# Reshaping a minibinder against a bacterial mRNA interferase

We start with a 67-residue minibinder of three helices, set against a bacterial mRNA interferase. Every structure and outcome here comes from computation, and none has been measured.

The target: MHIKRGHLYIVDFNPRVRTKPGKLRPALVVQSNLVNEAGYPSTIVIPTTSKLIDDPGILRYRLPKGTGALDCDSDLLLGQLIAVANESFSKELGALPESAIEEIERRIKTILSL

The starting binder: MSERERRFRASLARLAERARERGPPAVRTGNAPQQRALEAVLLADDVPKATDARFDRMMDAMEELLE

Co-folded model of the target and the binder:
């Protein structure tokens, strides 16, 4: 599986939690494709949640159902960049629209510069 | 491919090899400069168009991690 920036994947966020199976959630790859192509063993992603809130603020970006093949409305948790092992990726869902990627990248640059 | 991108890719290949051998670098939350340096490398989106200062910081960050 080629891991690509701007695409959603199903990722196991708790692969080593002994008491329960991992939590499989869609996540957006934001790691550089130069890094991905170099064979780096982990990938930086932004997780999603289907537990939506009424006042999302700047740290959540809404992805409607069908975006990137999502099966339900979700929020990207922009304040929670997580490095996951490449072994935790199981399925590619799809690309986000370019307009969404541009806005997400703009927000990430703002959040990290703060 | 530009010379800047060639240098970045060469250093990145070494960093990826090290990470495959030893695991990715651990960046502690209490050391924000090291975390930012690693993030700058791993999230780089357009190396040929980076400012000289940004490019130099990315190259320095990789060299430090390879030490």
């Amino acid at each position: 599986m080629h891991i690509k920036r701007g695409h959603l994947y199903i990722v196991d966020f708790n692969p080593r939690v002994r008491t329960k199976p991992g939590k499989l959630r869609p996540a957006l790859v934001v790691q550089s494709n130069l890094v991905n192509e170099a064979g780096y063993p982990s990938t930086i992603v932004i997780p999603t949640t289907s537990k939506l809130i009424d006042d999302p603020g700047i740290l959540r970006y809404r992805l409607p159902k069908g975006t990137g093949a999502l099966d339900c409305d979700s929020d990207l948790l922009l304040g929670q960049l997580i490095a996951v092992a490449n072994e935790s990726f199981s399925k590619e869902l799809g690309a986000l629209p370019e307009s969404a990627i541009e806005e997400i990248e703009r927000r990430i640059k703002t959040i990290l510069s703060l | 491919m530009s010379e800047r991108e060639r240098r970045f890719r060469a250093s990145l290949a070494r960093l990826a090899e090290r990470a495959r051998e030893r695991g990715p670098p651990a960046v502690r939350t209490g050391n924000a400069p090291q975390q930012r340096a690693l993030e700058a490398v791993l999230l780089a989106d357009d190396v040929p168009k980076a400012t000289d200062a940004r490019f130099d910081r990315m190259m320095d960050a990789m060299e430090e991690l390879l030490e």

The binder's first helix lays Phe8, Leu12, Leu15, Ala16 and Ala19 along the target's surface from Leu34 to Pro41. From its second helix, Leu42 and Leu43 reach the target's Val30, Val35, Tyr40 and Ile44. In the loop that follows, the binder's Asp45 pairs with the target's Lys109 and sits close to its Glu105. Each trial edits the running best, for now this design, and is compared with it.

## The helices and their contacts

Trial 1 combines L12F and L43I, and the modelled interface deteriorates sharply. The binder's Leu12 rests on the target's Leu34 and Val35, and its Leu43 on the target's Val30 and Ile44. The variant has no reliable placement. Both replacements are hydrophobic, so shape may be the trouble, though we cannot say at which position.

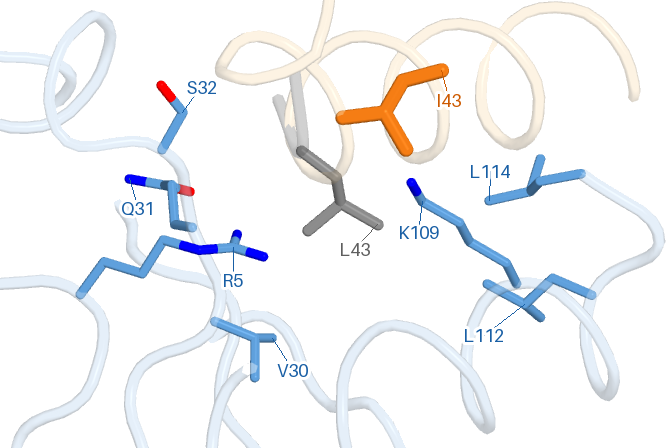
L43I near the target's Val30 and Leu112, with the old side chain gray, the new one orange and target residues blue. Each close-up shows one of several predicted models, with close polar atoms joined by dashes; only those that persist from model to model count as bonds in the text.

Trial 2 makes A61V, and predicted binding is stronger. Neither side chain keeps a steady hold on the target from this spot in the third helix, so contacts do not explain the gain. We carry Val61 forward.

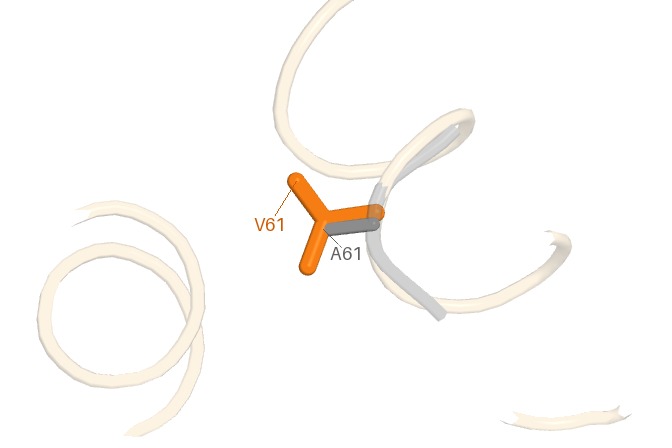
A61V, with no target residue near enough to draw.

With R9N and R20W in trial 3, predicted binding is much weaker. The binder's Arg9 forms a salt bridge with the target's Glu37, while its Arg20 hydrogen-bonds to the target's backbone at Ala38 and Gly39. Neither replacement offers arginine's charge or flexible reach, which may be why the binder finds no dependable position.

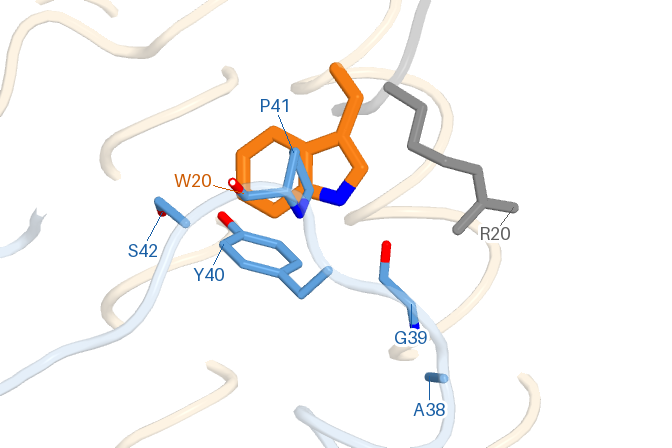
R20W, overlaid on the earlier pose, beside the target's Ala38 to Ser42.

Trial 4 brings E5S and R36Y, and the modelled interface deteriorates badly, leaving the binding mode uncertain. The binder's Glu5 only grazes the target's Leu34, and its Arg36 the target's tail, Leu112 to Leu114. Such light contacts hardly explain the loss.

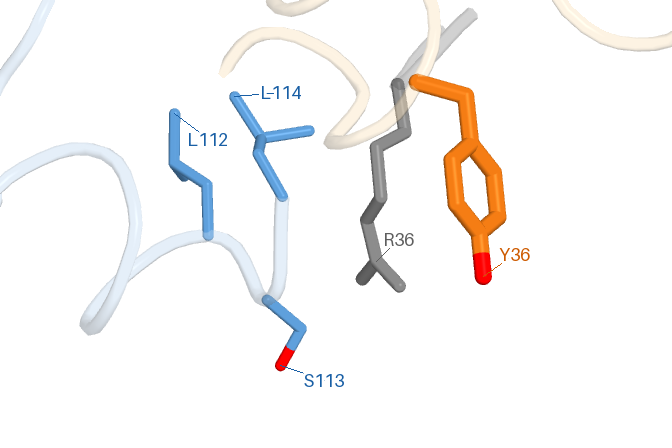
R36Y beside the target's Leu112, Ser113 and Leu114.

In trial 5, E5R and L43Q make predicted binding far weaker, again without a trustworthy pose. Glutamine would put a polar amide where the binder's Leu43 meets the target's hydrophobic Val30 and Ile44. That is a plausible cost, but the charge reversal at binder position 5 could also contribute.

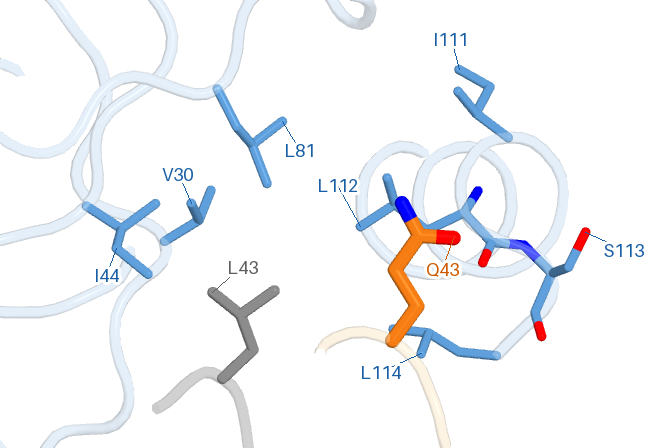
L43Q, superimposed on the earlier pose, near the target's Val30, Ile44 and Leu112.

Trial 6 pairs R36K with E39L in the second helix, and the modelled interface improves. The binder's Lys36 settles against the target's Ser113, its Leu39 brushes the target's Ile44 and Leu112, and its Val27 gains contact with the target's Ala83. Removing an acid from these nonpolar surroundings may help, although the credit belongs to the pair. Both edits stay.

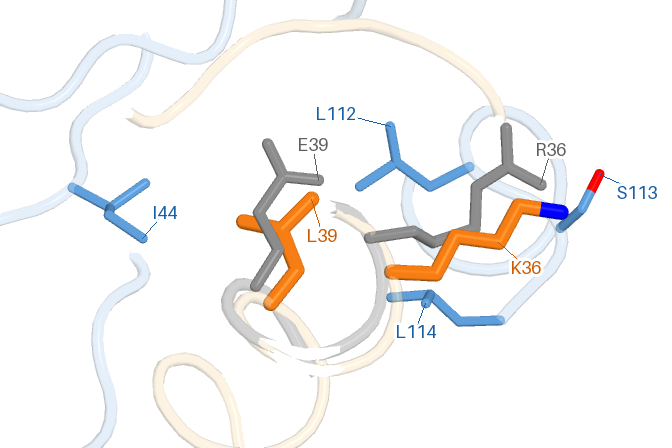
R36K and E39L with the target's Ile44 and Leu112 to Leu114.

## The patch from Leu34 to Pro41 on the target

Trial 7 makes F8L alone, and predicted binding is weaker. The binder's leucine still lies against the target's Leu34, as phenylalanine does. Perhaps the broader ring covers that hydrophobic side chain better.

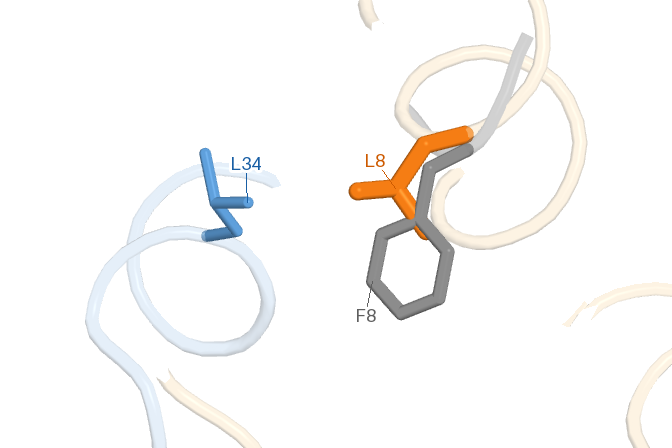
F8L next to the target's Leu34.

F8W and A16K come together in trial 8, where the modelled interface deteriorates greatly. The binder's Trp8 scarcely reaches the target's Leu34. Its Lys16 hydrogen-bonds to the backbone of the target's Ala38, but the binder loses Arg9's salt bridge and Arg20's bond to the target's Gly39. The extra bulk may unseat the helix.

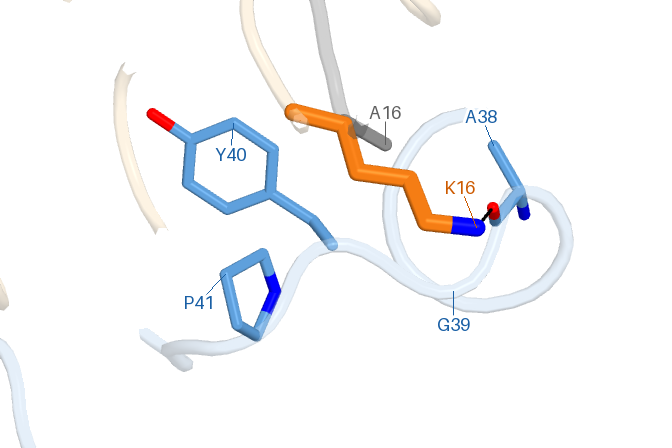
A16K facing the target's Ala38 to Pro41.

For trial 9, T29V and L42I, predicted binding is much weaker. Binder position 29 touches the target only lightly either way. Ile42 keeps the backbone bond to the target's Ser32, but gives up the target's Val35 and Tyr40 while meeting its Gln31. Branching nearer the backbone may suit this hollow poorly.

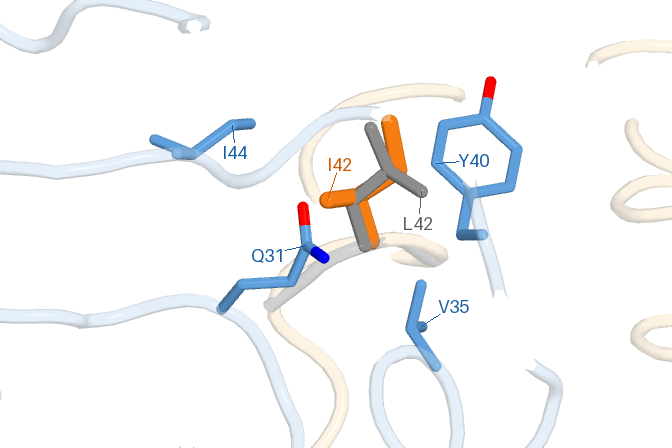
L42I among the target's Gln31, Val35, Tyr40 and Ile44.

Trial 10 introduces F8Y and L12W, and the modelled interface deteriorates severely. The binder's Tyr8 remains on the target's Leu34, but Trp12 shifts from that residue to the target's Tyr40. The binder's Leu15 loses that tyrosine, and its Leu42 loses the target's Val35, suggesting that the large ring crowds its neighbours.

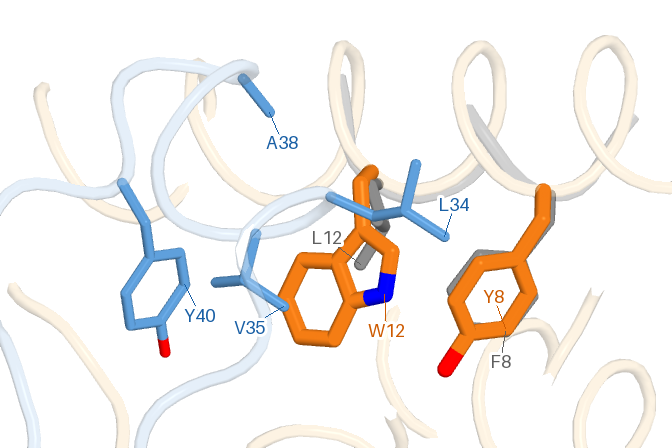
L12W and F8Y against the target's Leu34, Val35, Ala38 and Tyr40.

With A16P and L42F, trial 11 gives far weaker predicted binding. The binder's Phe42 keeps leucine's partners, and its Val27 gains the target's Ile44. However, Pro16 leaves the target's Ala38, and the binder's Arg20 and Pro24 lose the target's Pro41. Proline cannot donate a helical hydrogen bond and may distort the helix, though the phenylalanine remains a suspect too.

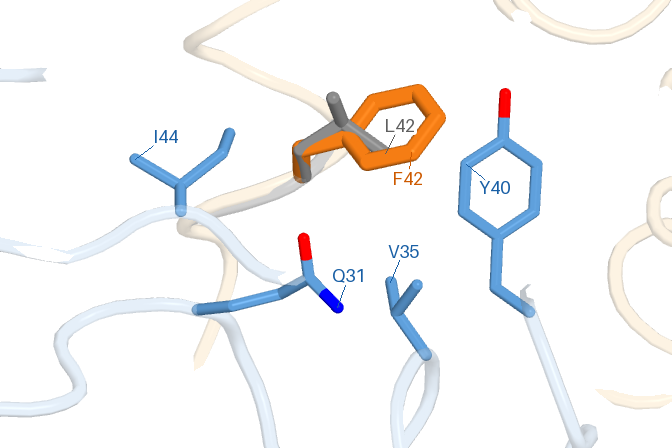
L42F with the target's Gln31, Val35, Tyr40 and Ile44.

## The binder's loops

Trial 12 makes P24L and A44I, and the modelled interface deteriorates markedly. The binder's Leu24 keeps the target's Tyr40 and Pro41 and adds its Ser42. The binder's Ile44 retains the backbone bond to the target's Ser32, while its Ala16 slips off the target's Ala38. These small shifts explain little; losing proline's rigidity might matter.

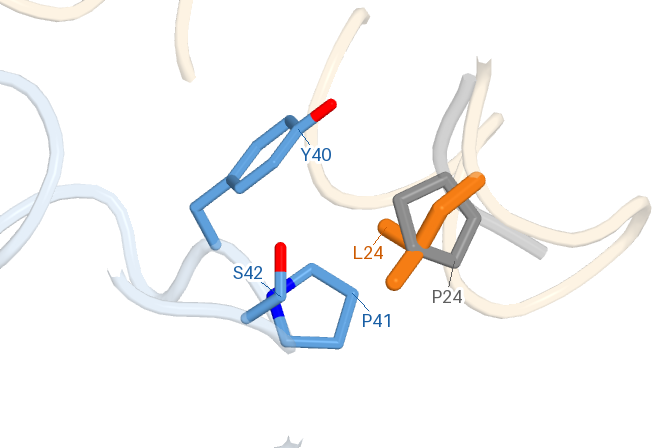
P24L beside the target's Tyr40, Pro41 and Ser42.

A44S and D45A, in trial 13, leave predicted binding about the same. The binder's Ser44 keeps the backbone bond to the target's Ser32. Its Ala45 sheds both the attraction to the target's Lys109 and the repulsion from Glu105, effects that may cancel. The running best stays as it is.

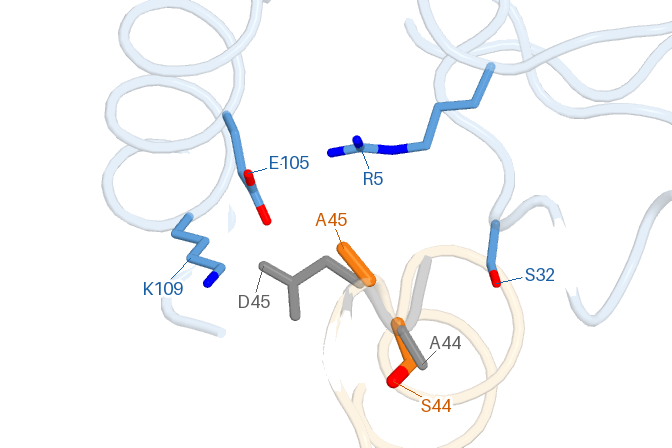
A44S and D45A near the target's Arg5, Ser32, Glu105 and Lys109.

In trial 14, P25R and D45E make predicted binding much weaker. The binder's Glu45 forms a salt bridge with the target's Arg5 in place of Lys109, and the binder's Leu43 loses its backbone bond to that arginine. Binder position 25 just skims the target's Tyr40 either way, but its proline may help shape the loop.

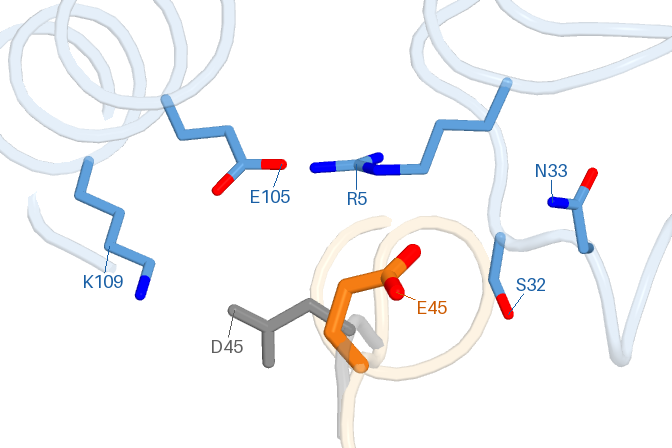
D45E with the target's Arg5, Glu105 and Lys109.

Trial 15 combines L43Q and A44N, and the modelled interface deteriorates drastically, with no convincing pose. Glutamine again replaces the binder leucine that covers the target's Val30 and Ile44. This strengthens the case for a hydrophobic side chain there, though L43Q has a companion edit both times.

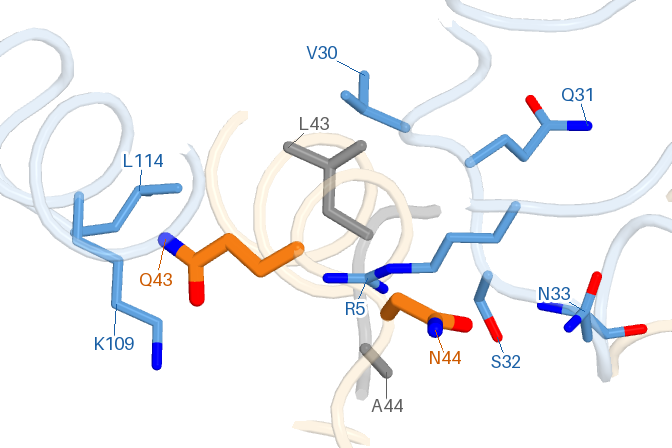
L43Q and A44N, laid over the earlier pose, near the target's Arg5 and Val30 to Asn33.

Trial 16 makes D45K and E63R, and predicted binding is stronger. The binder's Lys45 lies along the target's Arg5 and forms a salt bridge with its Glu98, while the clash of charges with Glu105 disappears. A positive charge plausibly suits these acids, but binder position 63, despite having no steady contact, could contribute. Both edits carry forward, even though the binder's Arg9 loses its salt bridge.

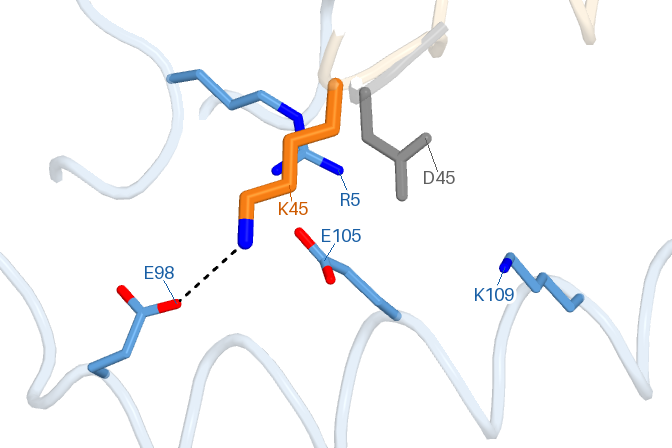
D45K among the target's Arg5, Glu98, Glu105 and Lys109.

With V41T and K45N in trial 17, the modelled interface deteriorates. The binder's Asn45 trades the salt bridge to the target's Glu98 for a hydrogen bond to Glu105. Its Lys36 lets go of the target's Ser113, although Arg9 regains its salt bridge. Binder position 41 stays marginal. The result fits a useful charge at 45 without proving it.

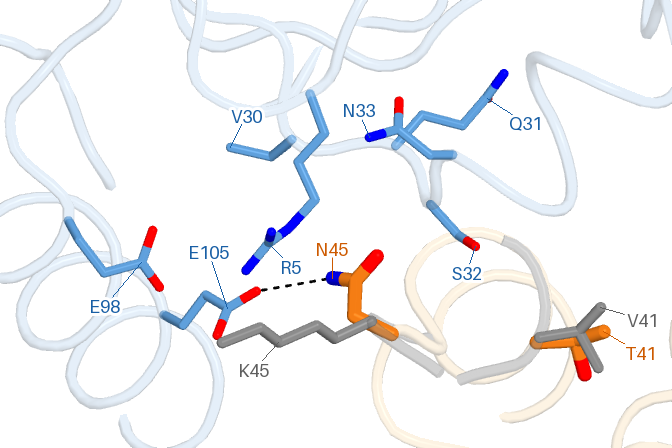
K45N and V41T near the target's Arg5, Ser32, Glu98 and Glu105.

## The binder's first helix

Trial 18, A13L, leaves predicted binding essentially unchanged. The binder's leucine rests against the target's Ala38, which alanine hardly reaches, yet the added contact brings no clear benefit. We keep alanine.

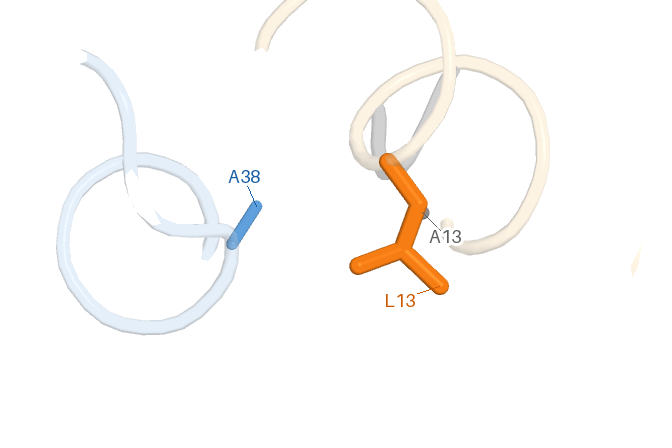
A13L next to the target's Ala38.

Trial 19 makes L12F alone, and predicted binding is weaker. The binder's phenylalanine keeps the target's Leu34 and Val35, so the partners do not explain the decline. A rigid ring may fit between them less well than leucine.

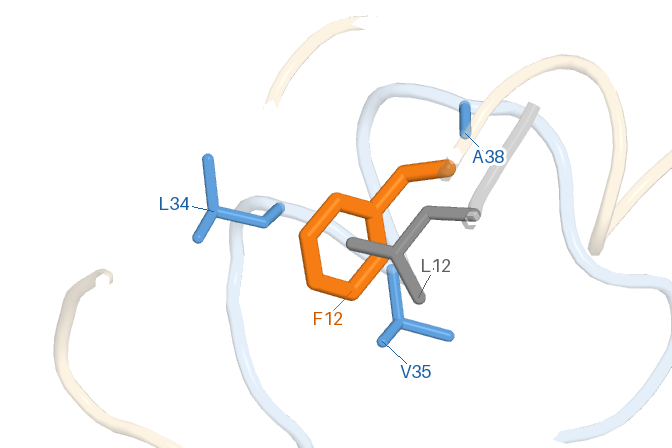
L12F against the target's Leu34, Val35 and Ala38.

## The whole interface

The overall best comes from trial 16 and carries R36K, E39L, D45K, A61V and E63R. Its predicted binding is far stronger than the starting design's, and its interface is modelled with confidence.

Its sequence: MSERERRFRASLARLAERARERGPPAVRTGNAPQQKALLAVLLAKDVPKATDARFDRMMDVMRELLE

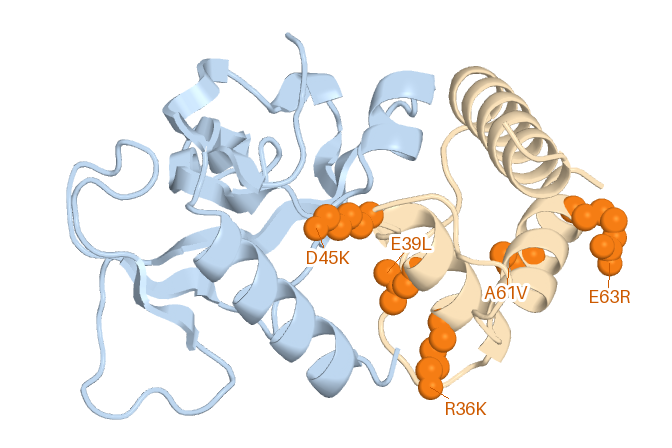
The final complex, with the target pale blue, the binder pale orange and the changed side chains as orange spheres.

What does this target want? The predictions favor closely fitted hydrophobic side chains. On the binder, that means Phe8 and Leu12 by the target's Leu34; Leu15, Ala16, Ala19 and Pro24 around its Tyr40; and Leu42 and Leu43 over its Val30, Val35 and Ile44. Polar anchors come from the binder's Arg20, bonding to the target's backbone, and from backbone bonds between binder positions 42 and 44 and the target's Ser32.

At the edges, the predictions favor the binder's Lys36 with Leu39 by the target's tail, and Lys45, accompanied by Arg63, near the target's Glu98. They argue against leucine at binder position 8 and aromatic rings at 12. More tentatively, since the evidence comes from paired edits, they favor avoiding bulk or proline at 16, a polar side chain at 43, and replacement of Arg20, Leu42 or the prolines at 24 and 25.